Reading the edits in a minibinder against a DUF3024 protein

The target is a DUF3024 domain-containing protein from Candidatus Komeilibacteria, possibly just one domain of it. The site spans a helix near the N-terminus, neighboring strands and loops, and the C-terminal end.

Target: MTQDRWSEVKQLIRDSFTVLEEYEEQLDPGHAEVVEFETPQGILKASFNRQPKVEGKKTLYSHRSGGSVRVDYTYSETDEVSYFTIDRWDDASEQWIPVDANGLF

Starting binder: SEEEKRRAVRRAEKRFKRLRREGMGIVEANRVFLEALRQAGIEKGTPEHLRAIALNFRYILRDMYKDNPEFRRRQ

Predicted complex (target, then binder):
Amino acid sequence: MTQDRWSEVKQLIRDSFTVLEEYEEQLDPGHAEVVEFETPQGILKASFNRQPKVEGKKTLYSHRSGGSVRVDYTYSETDEVSYFTIDRWDDASEQWIPVDANGLF
Amino acid sequence: SEEEKRRAVRRAEKRFKRLRREGMGIVEANRVFLEALRQAGIEKGTPEHLRAIALNFRYILRDMYKDNPEFRRRQ
Repeated sequence: MTQDRWSEVKQLIRDSFTVLEEYEEQLDPGHAEVVEFETPQGILKASFNRQPKVEGKKTLYSHRSGGSVRVDYTYSETDEVSYFTIDRWDDASEQWIPVDANGLF
Repeated sequence: SEEEKRRAVRRAEKRFKRLRREGMGIVEANRVFLEALRQAGIEKGTPEHLRAIALNFRYILRDMYKDNPEFRRRQ
């Protein structure tokens, strides 16, 4: 998704729904622009996510009894991926649940 | 009547889709859709109004997913 397309999505949301909040969120790594708005299915969160491209990974093994594995990611300093996500606020679990267009309304 | 409002919504949706196929920008086409709802007496803040715009927004998102494969749920 491009920045221009995201600008259009934000304007569609502002024109159509009541916007509750707009803010930036830090990802690990990267960041997102977020718009929260009201719909008949509750509160939705639309996010334009930007993260550095993953270039590699390193698997670290624990020497402790029982063993554990940790994965460290190496990120591009220049290349970025951007993508759109939609989440719905779930009152029962008090968390955001991922949704797609087919699951809305 | 409720039936008349439902028919007006379906007409507005069909017009939105046609305008998009003809090359109108998505923001402009959505504004035409919202005006058609107003002219049909479907008032802002009512459940009918919100349902109509939410359904059209769902169509917009599905259209965007087809044209942009990097659209996805959170990983």

The 75-residue binder meets this site with its second and third helices and its tail. All structures and binding changes here come from computation, with nothing measured. Each mutant is compared with the parent, the best design so far.

R31M+N68Q underperforms the parent in silico. Binder Met31 cannot keep arginine's salt bridge to target Asp15, while Gln68 gains packing on target Tyr83 and Phe84 and a hydrogen bond to the latter's backbone. Which edit costs more is unclear, and both are dropped.

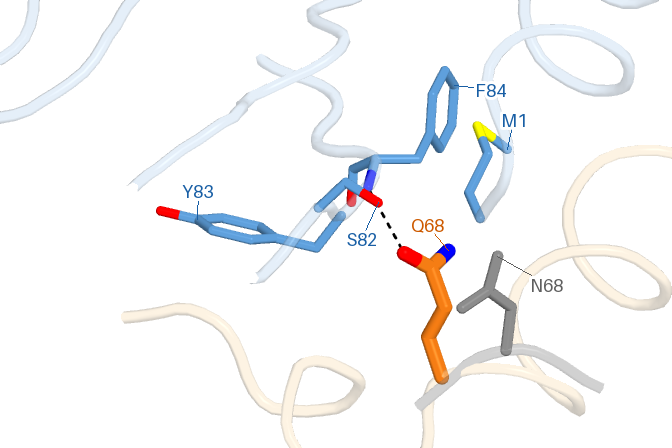
N68Q beside target Met1, Tyr83 and Phe84, with the old binder overlaid on the new pose, the old side chain gray, the new one orange and the target blue. Here and below, any dashes link polar atoms that lie close in one sampled model; the text follows the consensus of the predictions, so the two can differ.

With I26V+R31K, computed binding goes up sharply. On the binder's second helix, the smaller Val26 still packs against target Glu8 and Leu12, while Lys31 loses the salt bridge and only grazes target Asp15. These contacts don't explain the gain. This mutant becomes the parent.

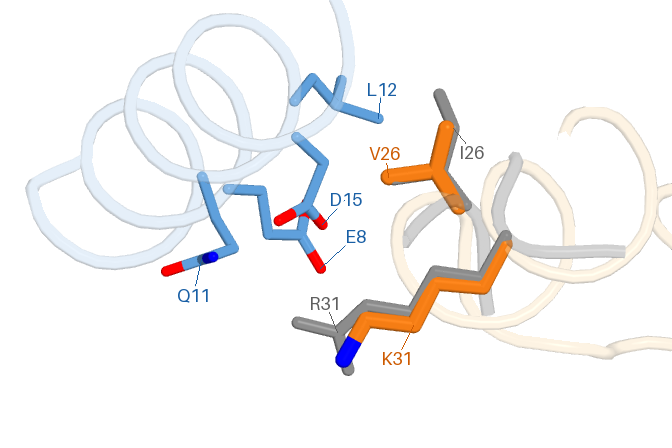
I26V+R31K with target Glu8, Gln11, Leu12 and Asp15.

L50Q+L61F underperforms badly in silico and is discarded. On the third helix, polar Gln50 loses leucine's contact with target Phe17. Phe61 reaches beyond target Phe84 to Ile86, Ala101, Leu104 and Phe105, but binder Arg58 loses its backbone hydrogen bonds to the last two. Lost hydrophobic packing or crowding could be responsible.

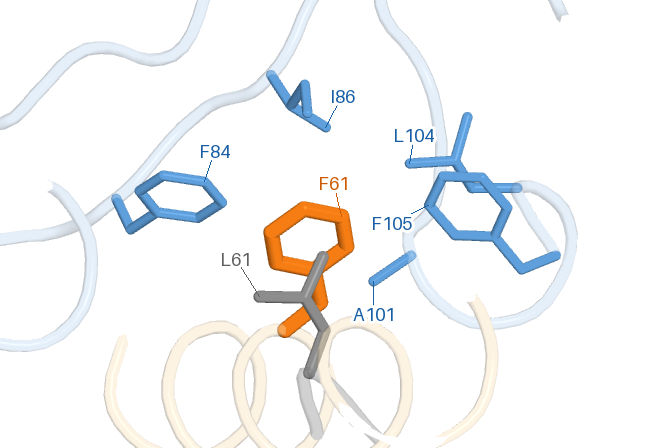
L61F with target Phe84, Ile86, Ala101, Leu104 and Phe105.

K31R+E70D leaves computed binding about level, so the parent stays. Binder Arg31 restores the salt bridge to target Asp15, and Asp70, in the tail, has no stable target contact.

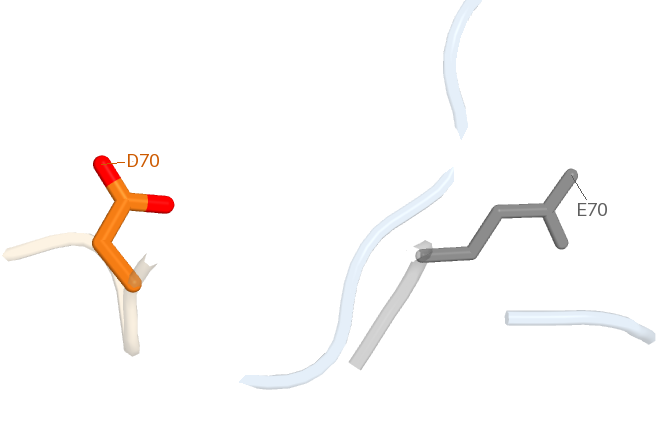
E70D with the old binder overlaid on the new pose and no target residue near enough to draw.

E70D alone also ties with the parent in silico and is not kept. Binder Glu70 only brushes target Met1, Ser82 and Tyr83, so shortening it loses little. Together with the previous mutant, this suggests that lysine and arginine are interchangeable at 31, and that I26V supplies the earlier gain.

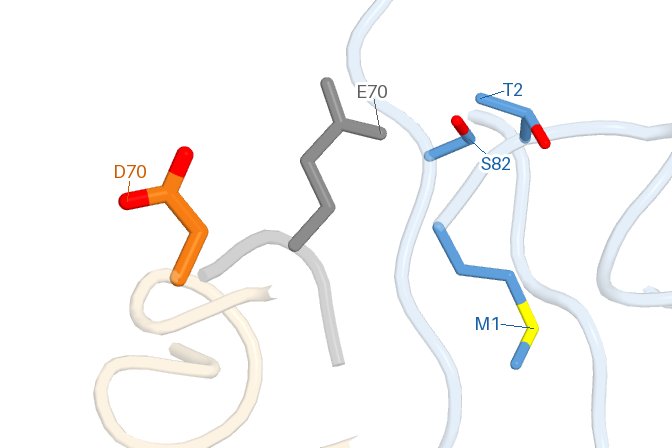
E70D near target Met1, Thr2 and Ser82.

L34Y sends computed binding steeply down. Binder Tyr34 keeps leucine's packing on target Asp15 and adds a hydrogen bond to target Ser16, but binder Asn30 loses its own bond to that serine. The bulky ring may be displacing a better partner, and leucine stays.

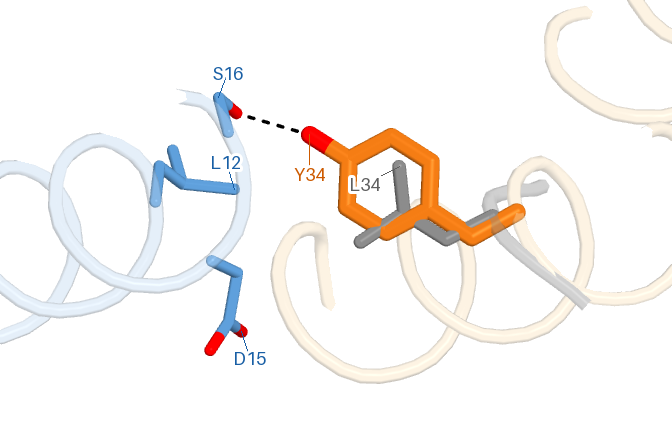
L34Y with target Leu12, Asp15 and Ser16.

A54T underperforms in silico. Binder Ala54 nestles against target Phe17, Pro40 and Phe105, and threonine loses the Phe17 contact. A branched, polar side chain probably fits this tight hydrophobic spot poorly, so alanine remains.

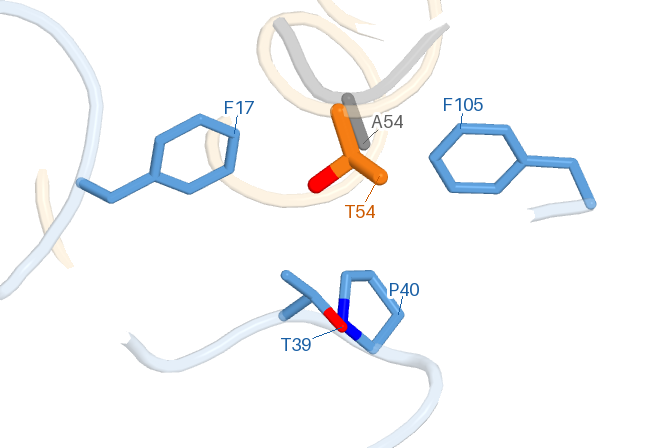
A54T with target Phe17, Thr39, Pro40 and Phe105.

For R20H+L61V, computed binding goes down, and neither edit is kept. His20, on the first helix, removes a like charge near target Arg5, which would normally help. However, Val61 trades target Phe84 for Ile86 and Leu104, and binder Arg62 loses its hydrogen bond to target Asn102. The valine is the likelier cause, though untested alone.

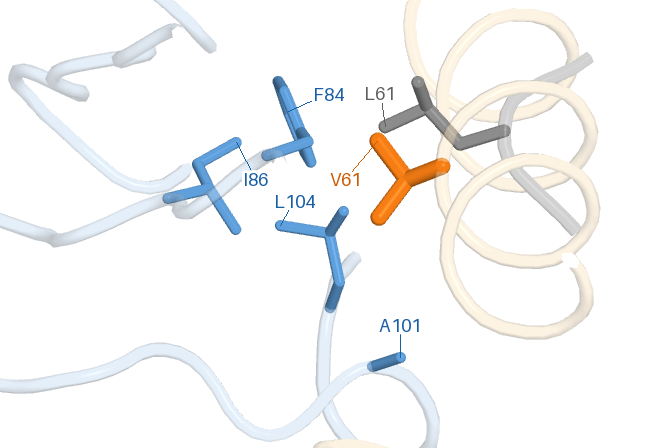
L61V with target Phe84, Ile86, Ala101 and Leu104.

I53A+M64F outperforms the parent in silico and replaces it. On the third helix, Ala53 largely gives up isoleucine's packing on target Ser16 and Phe17, while Phe64 extends methionine's contact with target Val9 to Arg5 and Leu12. Either relief of crowding or broader packing could account for the gain.

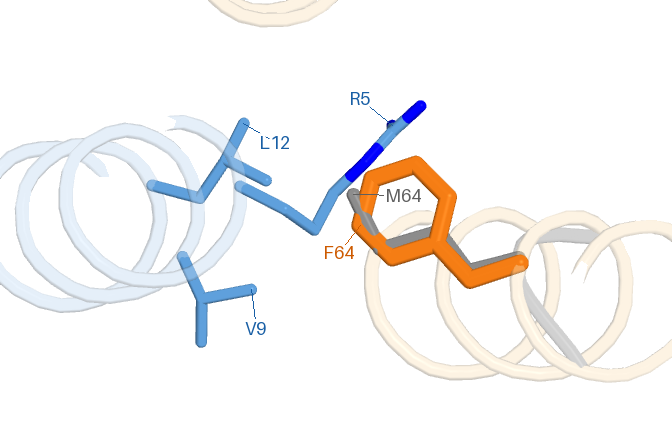
M64F with target Arg5, Val9 and Leu12.

E70D on this new parent makes no real difference to computed binding. Binder Glu70 has no lasting contact and aspartate merely skims target Met1, Ser82 and Tyr83, so the position looks peripheral. Glutamate stays.

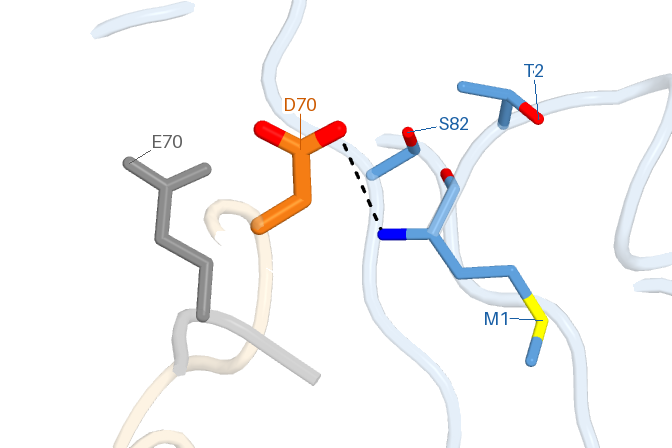
E70D beside target Met1, Thr2 and Ser82.

L61Y underperforms in silico and is dropped. Binder Tyr61 keeps target Phe84 and adds Met1, Val9 and Ala101, but its neighbors pay: Arg62 loses its hydrogen bond to target Asn102, Phe64 leaves target Leu12, and Tyr65 leaves target Ala101. The ring seems too large for the space.

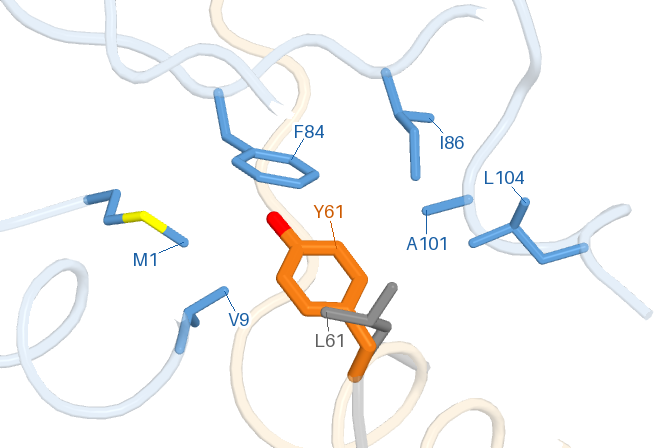
L61Y with target Met1, Val9, Phe84 and Ala101.

Computed binding goes down heavily with A53E+L61G, which is rejected. No reliable pose emerges, so the new contacts are unknown. Plausibly, glycine removes the packing on target Phe84 and weakens the helix, while glutamate brings a charge close to target Phe17.

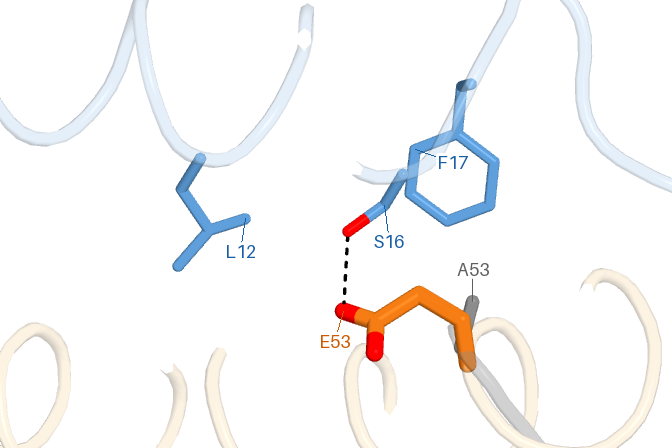
A53E near target Leu12, Ser16 and Phe17.

F57V underperforms by a wide margin in silico. Binder Phe57, on the third helix, sits among target Leu12, Ile13, Phe17 and Phe37, whereas valine reaches only Phe17. It probably leaves this hydrophobic pocket underfilled, and phenylalanine stays.

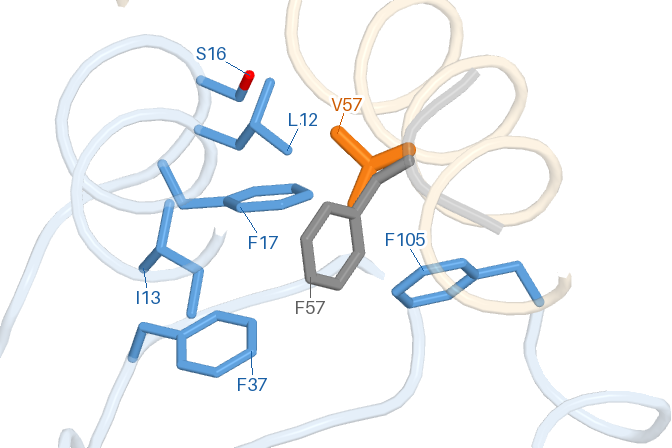
F57V with target Leu12, Ile13, Phe17 and Phe37.

F57Y+R73H also brings computed binding far down and is set aside. Neither arginine nor histidine at binder position 73 holds a target contact, which points toward Tyr57. It keeps target Leu12, Ile13 and Phe17 but loses Phe37, perhaps because the pocket cannot accommodate a hydroxyl.

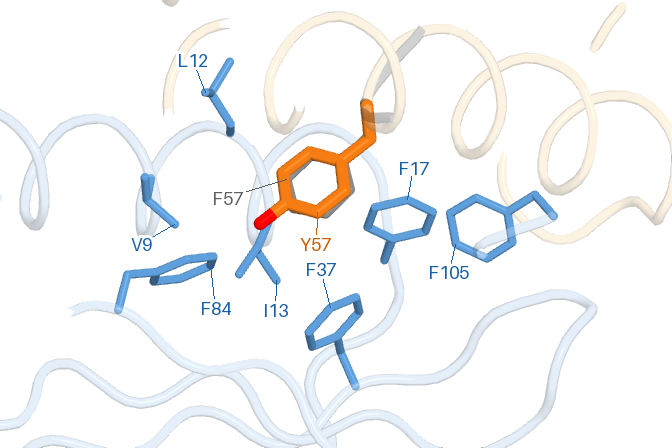
F57Y with target Leu12, Ile13, Phe17 and Phe37.

V26G+R62E strongly underperforms in silico, leaving the parent in place. Binder Gly26 loses target Glu8 and hardly reaches Leu12, and Glu62 loses arginine's hydrogen bond to the backbone of target Asn102. Glycine offers no side chain to pack and glutamate normally cannot donate that bond, so both may contribute.

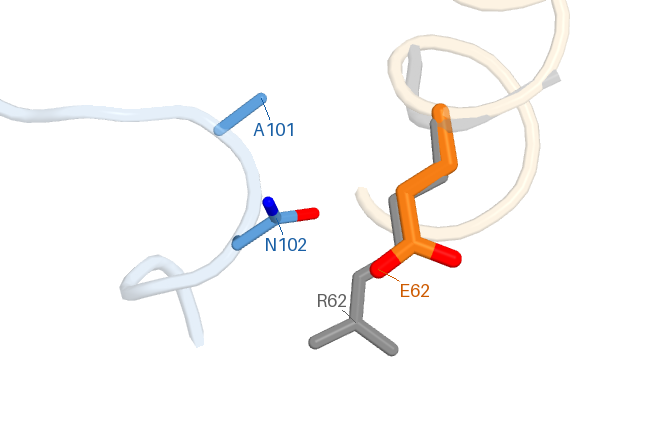
R62E with target Ala101 and Asn102.

With R72F, computed binding goes up, and the edit is carried forward. Arg72 in the binder's tail has no settled contact, but phenylalanine packs on target Phe84. Neighboring binder Phe71 gains target Thr2, Arg5 and Trp6, although Tyr65 leaves target Ala101. The new ring may help anchor the tail.

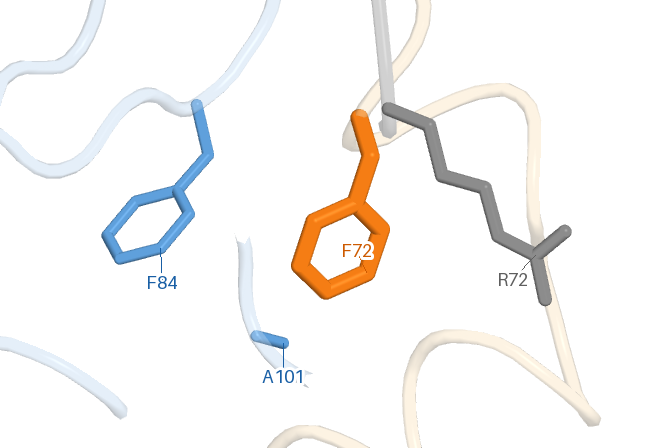
R72F with target Phe84 and Ala101.

R62Q performs much like the parent in silico and is not adopted. Binder Gln62 hydrogen bonds to target Asn102, as arginine does through that residue's backbone. This suggests the bond matters more than the positive charge.

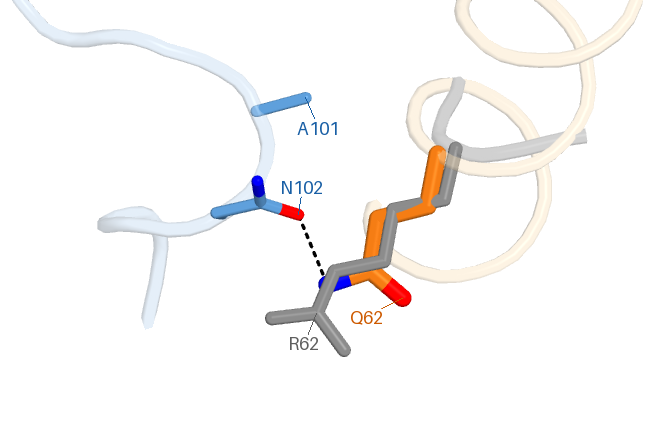
R62Q with target Ala101 and Asn102.

F64M barely shifts computed binding, so phenylalanine stays. Binder Met64 keeps target Arg5 and Val9 and swaps Leu12 for Met1. This reversal hints that I53A drives the earlier gain of I53A+M64F, although the parent has since changed.

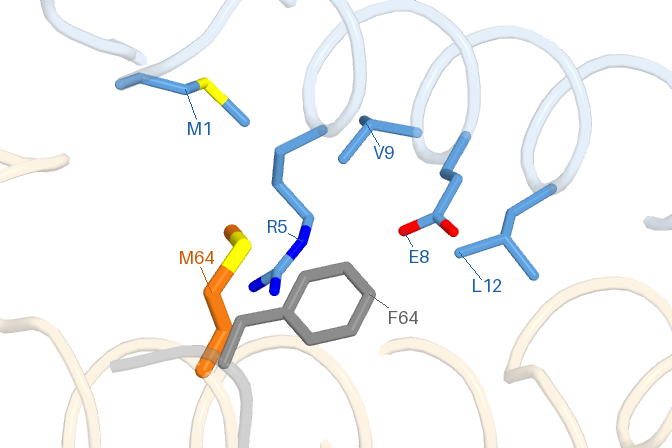
F64M with target Met1, Arg5, Val9 and Leu12.

The best design overall carries I26V+R31K+I53A+M64F+R72F. It far outperforms the starting binder in silico, and its interface is predicted with confidence.

Final binder: SEEEKRRAVRRAEKRFKRLRREGMGVVEANKVFLEALRQAGIEKGTPEHLRAAALNFRYILRDFYKDNPEFFRRQ

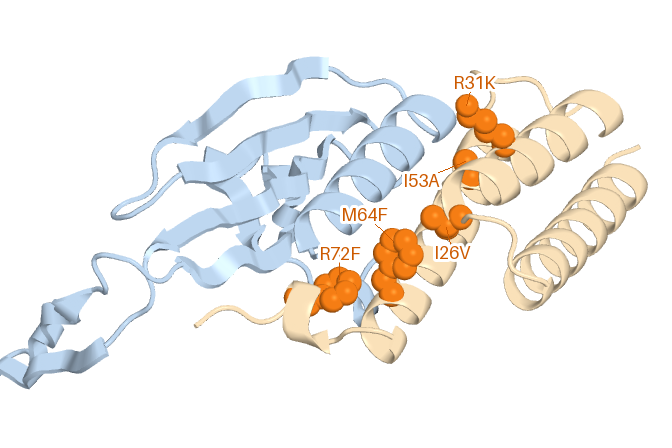
The final complex, with the target pale blue, the binder pale orange and side chains that differ from the start shown as orange spheres.

The predictions favor a closely fitted hydrophobic core on the binder's third helix. That means phenylalanine at 57 for the pocket of target Leu12, Ile13, Phe17 and Phe37, alanine at 54 against target Pro40 and Phe105, and leucine at 61 against target Phe84. Leucine at 50 and alanine at 53 also look suitable, though both are tested only in paired edits, while 64 accepts phenylalanine or methionine.

On the second helix, they favor compact valine at 26 against target Glu8 and Leu12, and leucine at 34 against target Asp15. Lysine or arginine serves at 31, where the salt bridge seems optional. In the tail, phenylalanines at 71 and 72 pack on target Phe84. Around the core, the model retains hydrogen bonds from binder Asn30 to target Ser16, from Arg58 to the backbone of target Leu104 and Phe105, and from arginine or glutamine at 62 to target Asn102.

The predictions disfavor tyrosine at binder positions 34 and 61, threonine at 54 and valine at 57. Paired edits also warn against tyrosine at 57, glycine at 26 or 61, and glutamate at 53 or 62. Above all, be wary of a larger side chain that gains contacts by costing its neighbors their hydrogen bonds.